Q: How can a small helical binder suit a surface where aromatic and aliphatic side chains lie among charges and exposed backbone? The target is an AMMECR1 domain-containing protein from Fungi incertae sedis.

Target: MVATKEHCFYCFDVLLAHLRREPTPAPRFHNEAFPLFVTWNMIKYGEKELRGCIGSFRPLPLIQGLKQFALNSALEDSRFPPINLAETPYLSCAVSLLINFEEADNYLDWEIGKHGIWIEFKNTDGKKNTATYLPEVMPEQGWTKEETIQSLLRKGAFRGPITPEVCQSIKLTRYQSSKMEVTRQEYDQARGL

Starting minibinder: GFESMQDFIDRMLELFEASNPHLSKAQAKARVDRIIAKLRENYGDDPEDLELVFMAYFALPPR

Predicted starting complex, target first:
């Protein structure tokens, strides 16, 4: 397993130390480099709701990357107010490490539920645009491959009709995610709290 | 690629506006400028590197 519970525990260490104005504890894992995302979810009444998710497609050493994005995802995701200390008992933390980047043979050469995709295409002005979705997006949305590609083209600011020529022009990179998630309760137990 | 930092900023603003149609142009620009300023502080001034981090803001659909 590439992503581990220790990665998630460190994200809790980082967030709690920051909110309490304390030094960050030492990490307990190898400092390999990956593209990564940190996700905070709020758990209320048994339901998990997104509370923040920021990351990087540029590979970062895990210590630096998890420290940075544990805080960015909690405090600087503009979709949400900053997480405060009172919320932290109800959080779960997921770490997603992105792996197995491959250039696909065509814009449909990927698997729903397995791959995230990054597309490059030429807009009508001849400039390259890009867009991406992580692997979990398509199953959660219930999208087909065609619906996904249409959504990505619009997300990448393509405004014209989506024709076979546009779709055939897409350069698609597929990738996978190794994801681990822990609750605050799991974190407390691991830290003897 | 990108022809300049301004070209990068303009292209990222276009993407941000497409995902945030409820924001005014001024609101969208303020948000994008702040995000890119923070990314440049952390990752330097190469627009291709900055794209890899900026696109992470759009890897999930809005809630």
């Amino acid at each position: 397993m590439v992503a581990t519970k220790e990665h998630c525990f460190y994200c809790f260490d980082v967030l709690l130390a920051h909110l309490r104005r304390e030094p960050t504890p030492a990490p307990r894992f190898h400092n390999e480099a990956f593209p990564l995302f940190v996700t905070w979810n709020m758990i209320k009444y048994g339901e998990k709701e997104l509370r923040g998710c920021i990351g990087s497609f540029r590979p970062l050493p895990l210590i630096q990357g998890l420290k940075q994005f544990a805080l960015n995802s909690a405090l600087e995701d503009s979709r949400f107010p900053p997480i405060n200390l009172a919320e932290t008992p109800y959080l779960s933390c997921a770490v997603s490490l992105l792996i197995n980047f491959e250039e696909a043979d065509n814009y449909l050469d990927w698997e729903i539920g397995k791959h995230g995709i990054w597309i490059e295409f030429k807009n009508t002005d001849g400039k390259k645009n890009t867009a991406t979705y992580l692997p979990e997006v398509m199953p959660e949305q219930g999208w087909t491959k065609e619906e996904t590609i249409q959504s990505l083209l619009r997300k990448g600011a393509f405004r014209g009709p989506i024709t076979p020529e546009v779709c055939q022009s897409i350069k698609l990179t597929r990738y996978q995610s190794s994801k681990m998630e822990v609750t605050r309760q799991e974190y407390d137990q691991a830290r003897g709290l | 690629g990108f022809e300049s930092m301004q070209d990068f900023i303009d292209r990222m603003l276009e993407l941000f506006e497409a995902s945030n149609p409820h924001l005014s142009k001024a609101q969208a620009k303020a948000r994008v400028d702040r995000i890119i300023a923070k990314l440049r502080e952390n990752y330097g001034d190469d627009p291709e590197d900055l794209e890899l981090v900026f696109m992470a803001y759009f890897a999930l659909p809005p809630r």

A: It has to cover nonpolar patches while leaving polar groups with partners or water. Every structure and binding outcome here is computed, not measured. Each design is compared with the parent, the best binder so far.

Q: What does A to I at position 18, in the binder's first helix, do?

A: Predicted binding is stronger, and this becomes the parent. Alanine only grazes target R154 and K155, whereas isoleucine rests against target A157, probably filling spare room. Binder R11 also gains a hydrogen bond to target N129, and binder P61 meets target Q141.

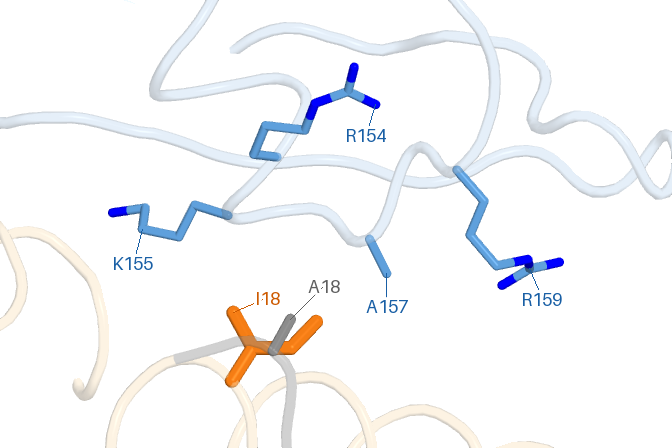
A to I at position 18, with the old side chain gray, the new one orange, and target R154, K155, A157 and R159 blue. The close-ups each come from a single predicted structure, whose polar contacts are dashed; a bond that most other predictions lack is treated as absent in the text.

Q: And R to M at position 11, on the same helix?

A: The predicted effect is neutral, so arginine stays. Methionine touches target N129 but cannot reproduce arginine's hydrogen bonds to that residue and the K128 backbone. Binder D7 also loses its salt bridge to target K127, suggesting these polar links are dispensable.

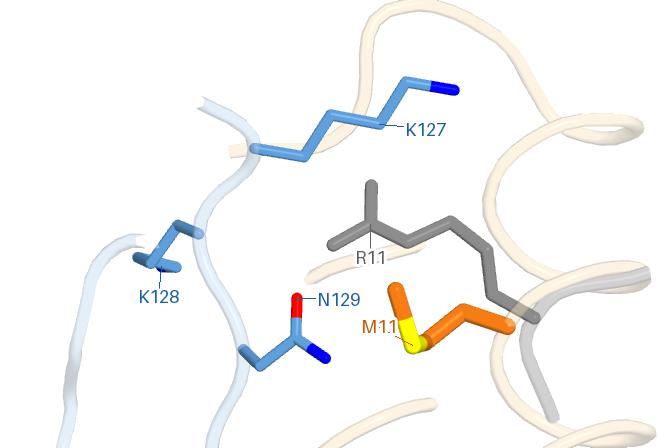
R to M at position 11, beside target K127, K128 and N129.

Q: What about L to F at position 52, in the third helix?

A: The modelled interface deteriorates, and leucine is kept. Both residues contact target F57 and W118 and form a backbone hydrogen bond with F57. Phenylalanine loses contact with target R58, which pairs with binder D49; the rigid ring may fit less well.

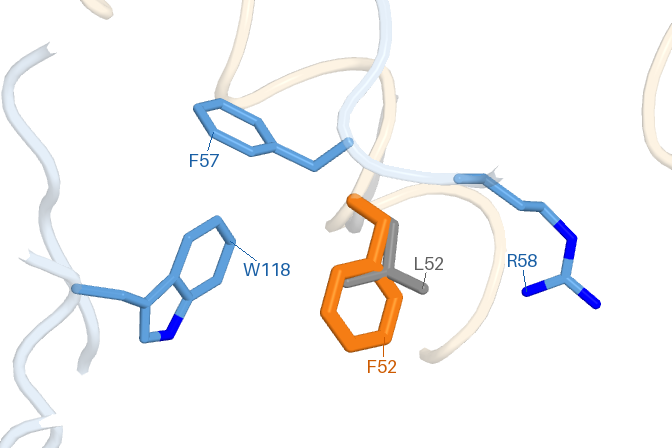
L to F at position 52, with target F57, R58 and W118.

Q: How does L to R at position 15, in the first helix, fare?

A: Expected affinity is about the same, and the parent stands. Leucine lies against target G156 and A157. Arginine keeps G156 and hydrogen-bonds to target N129 and T130, apparently an even trade.

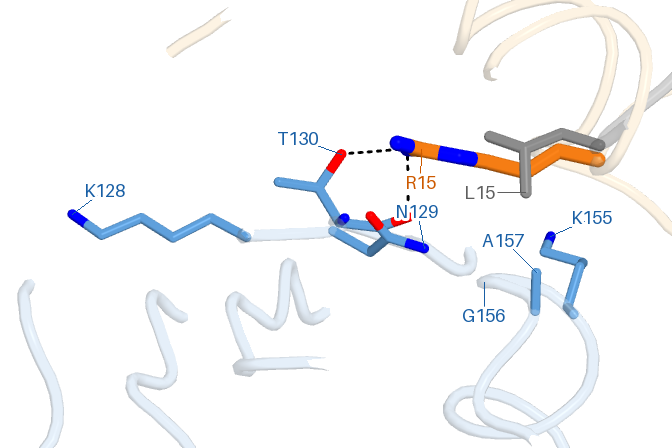
L to R at position 15, near target N129, T130, G156 and A157.

Q: And Y to W at position 43, in the second helix?

A: Predicted binding holds steady, so tyrosine remains. Both rings contact target R58 and L60. Tryptophan adds target S56 and F69 but gives up a hydrogen bond to Q68, which may offset the extra surface.

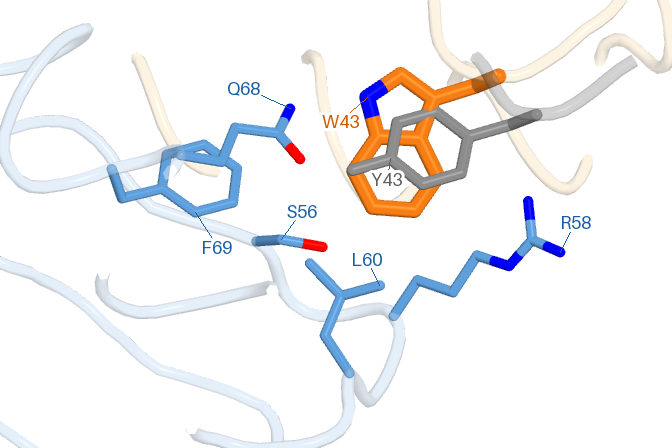
Y to W at position 43, among target S56, R58, L60, Q68 and F69.

Q: What follows from E to W at position 3, near the binder's N terminus?

A: No real change is predicted, and the substitution is dropped. Glutamate merely brushes target K127, and tryptophan finds no lasting partner.

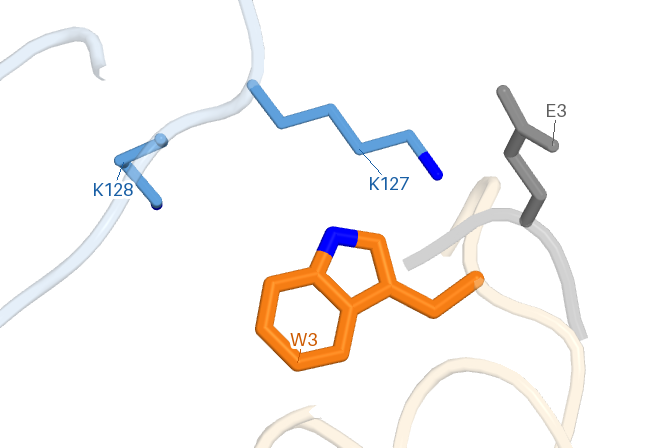
E to W at position 3, with target K127 and K128.

Q: And N to E at loop position 20?

A: This design is predicted to match the parent, which stays. Asparagine's hydrogen bond to target S78 is lost, and glutamate hardly reaches target R79 despite their opposite charges.

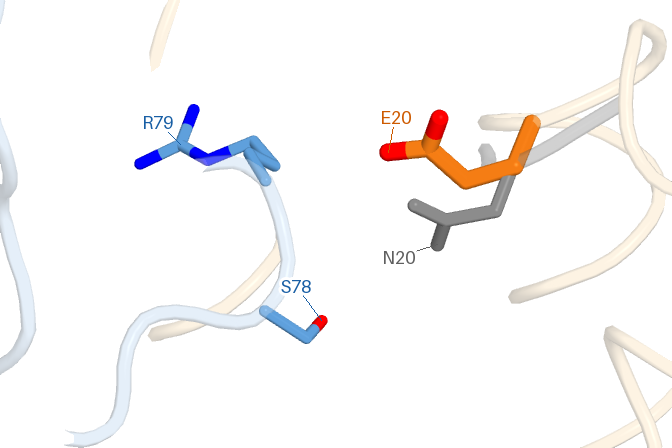
N to E at position 20, beside target S78 and R79.

Q: What about R to K at position 34, in the second helix?

A: The predicted effect is negligible, so arginine is retained. It forms a salt bridge with target E76, while the shorter lysine has no stable contact. That bridge seems to contribute little.

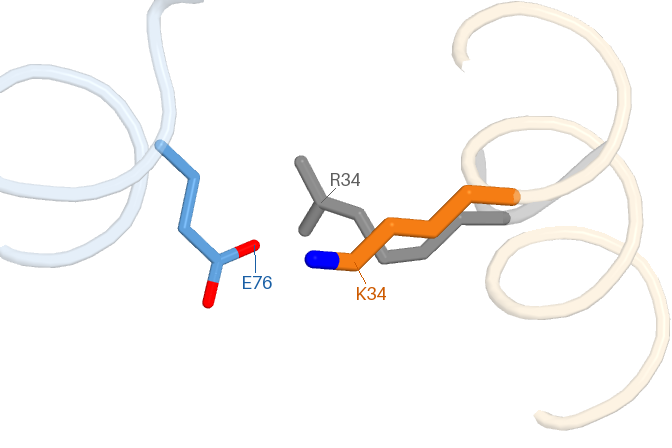
R to K at position 34, with target E76.

Q: What happens with I to F at position 18?

A: Predicted binding is far weaker, and isoleucine stays. Phenylalanine keeps target A157 and adds R154, so lost contacts do not explain it. With alanine also behind isoleucine, the space plausibly suits a medium aliphatic group.

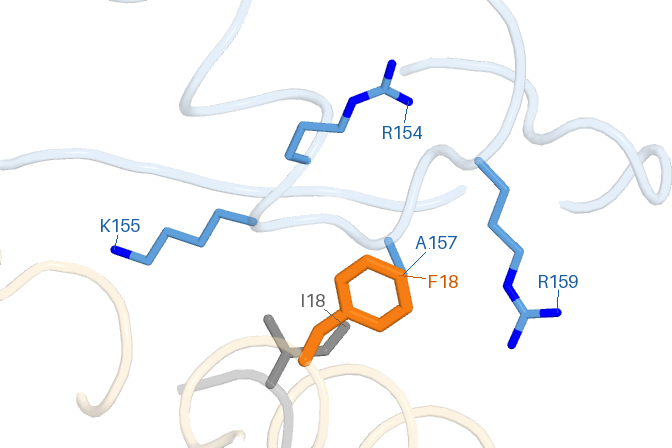
I to F at position 18, near target R154, K155, A157 and R159.

Q: And A to H at position 59, in the loop after the third helix?

A: Modelled affinity is essentially unchanged, leaving alanine in place. Alanine nestles against target F37, F57 and L134, with a backbone hydrogen bond to L134. Histidine loses that bond and F57, but still touches F37 and L134 and adds target C53.

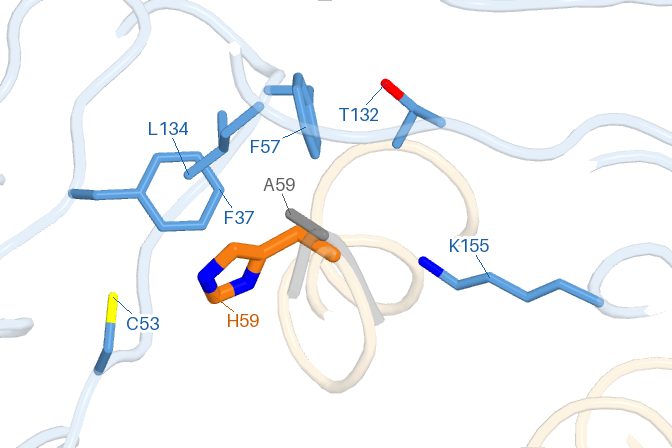
A to H at position 59, among target F37, C53, F57 and L134.

Q: How about A to L at position 59?

A: This is expected to reduce affinity and is not kept. Leucine loses alanine's contacts, including the backbone bond, and only skims target K155. Since histidine is tolerated, shape seems a likelier cause than size alone.

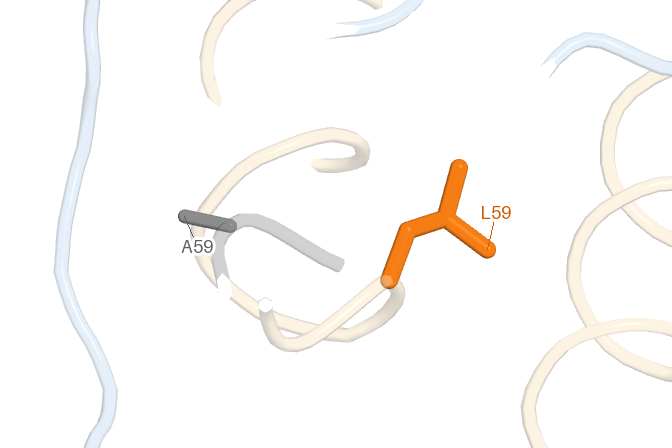
A to L at position 59, with the old binder laid onto the new pose and no target residue close enough to draw.

Q: And A to G at position 59?

A: The predicted effect is strongly negative, so alanine remains. The binder cannot be placed reliably, leaving no contacts to interpret. Removing the methyl group may both empty the spot by target F37 and L134 and loosen the loop.

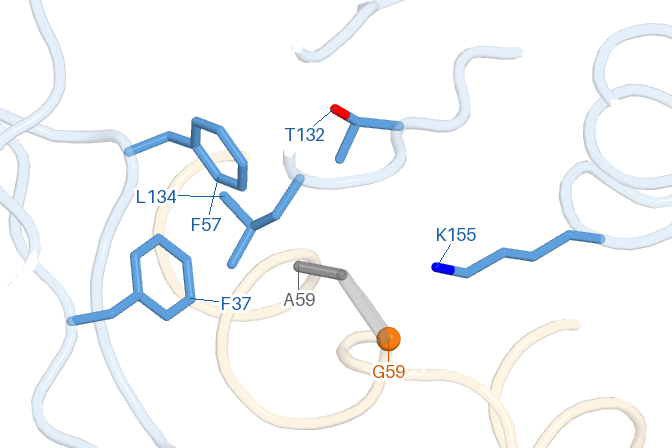
A to G at position 59, with target F37, F57 and L134.

Q: What does R to Q at position 11 do?

A: Predicted binding is comparable, and the parent is unchanged. Glutamine preserves the hydrogen bonds to target N129 and the K128 backbone but loses contact with K127. As with methionine, the positive charge appears unnecessary.

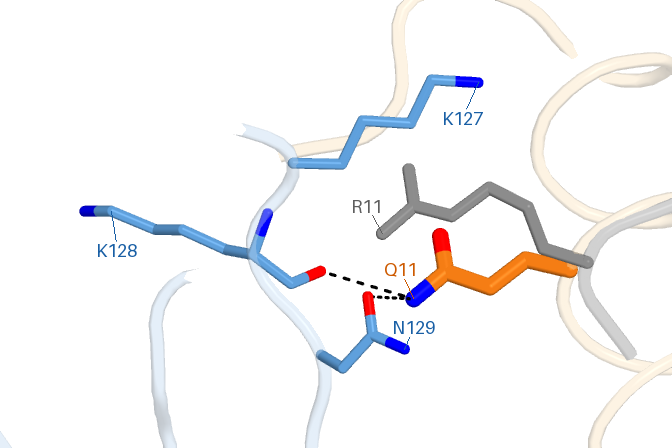
R to Q at position 11, beside target K127, K128 and N129.

Q: And F to L at position 58, in the third helix?

A: The modelled interface improves, making this design the parent. Both residues make a backbone hydrogen bond to target K155, and only phenylalanine also leans on it. The contacts do not explain the gain, though a smaller side chain might settle more easily.

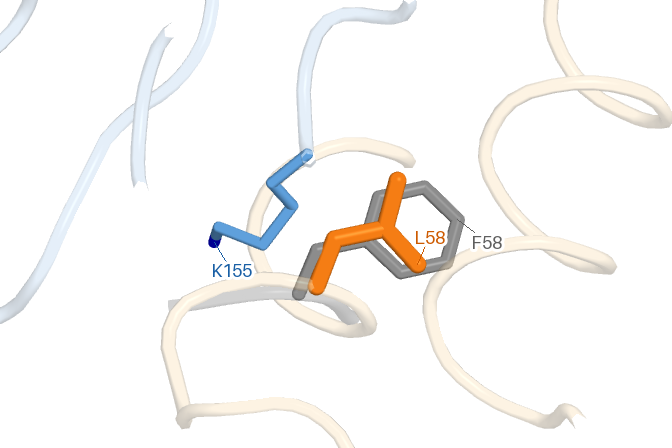
F to L at position 58, with target K155.

Q: What about E to L at position 51, on that same helix?

A: It is expected to enhance affinity and is carried forward. Glutamate's hydrogen bond to target T130 gives way to glancing contact with W118 and T130. Perhaps removing a charge beside nonpolar surface lowers the cost of shedding water. Elsewhere, binder R34 pairs with target E76, and binder P61 and R63 reach target W143 and R79, respectively.

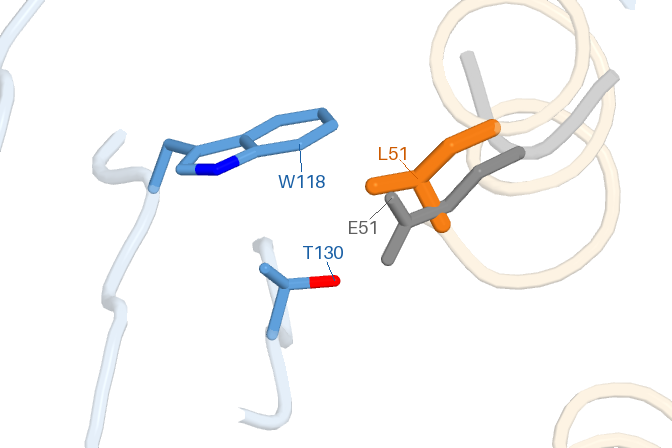
E to L at position 51, near target W118 and T130.

Q: How does S to W at position 19, in the first helix, fare?

A: The modelled interface deteriorates sharply, so serine stays. Serine scarcely meets target K155, whereas tryptophan presses against it and Y133. Binder P61 loses target Y133 and Q141, and binder A59 loses its backbone bond to target L134, suggesting that the indole displaces the binder's C-terminal loop.

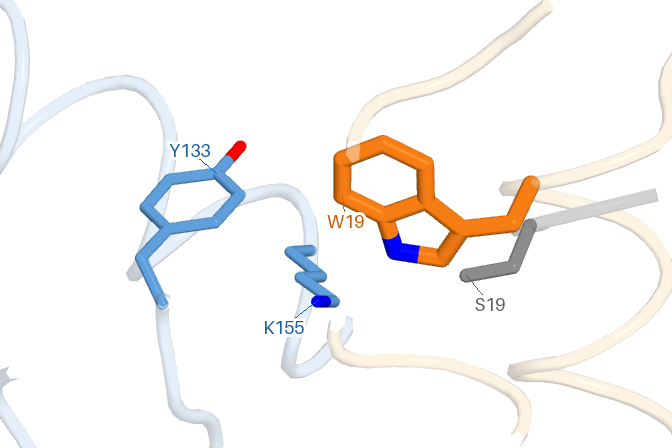
S to W at position 19, beside target Y133 and K155.

Q: And K to H at position 38, in the second helix?

A: The predicted effect is neutral, and lysine is kept. Histidine gives up the salt bridge to target E76 for faint contact with Q68 and N72, so this bridge also looks expendable.

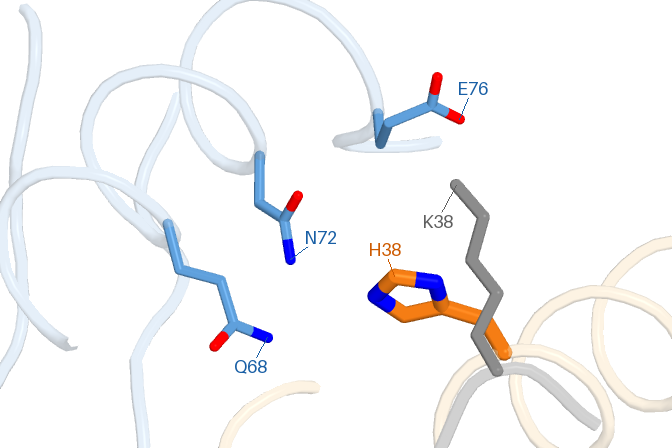
K to H at position 38, with target Q68, N72 and E76.

Q: Which design is best overall?

A: The one combining I18, L51 and L58, whose predicted binding is far stronger than that of the starting binder.

Its sequence: GFESMQDFIDRMLELFEISNPHLSKAQAKARVDRIIAKLRENYGDDPEDLLLVFMAYLALPPR

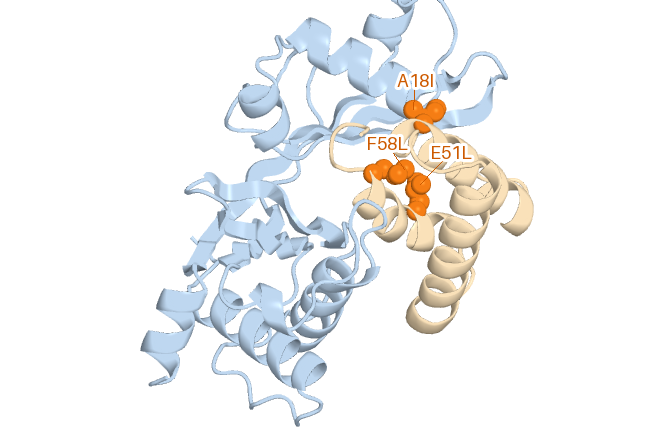
The whole final complex, with the target pale blue, the binder pale orange, and side chains that differ from the start as orange spheres.

Q: What does this target want from a binder?

A: The predictions favor moderately sized aliphatic side chains: isoleucine at binder position 18 against target A157, and leucine at 51, 52 and 58. The third helix and following loop carry much of the interface. There, binder L52, M55, A56 and A59 cover target F37, F57, W118 and L134, with backbone hydrogen bonds from positions 52, 58 and 59. Position 59 appears to need a side chain that stays against target F37 and L134, as alanine and histidine do.

The polar contacts at binder positions 11, 20, 34, 38 and 43 tolerate the single substitutions tried. The predictions argue against phenylalanine at 18 or 52, tryptophan at 19, and leucine or glycine at 59.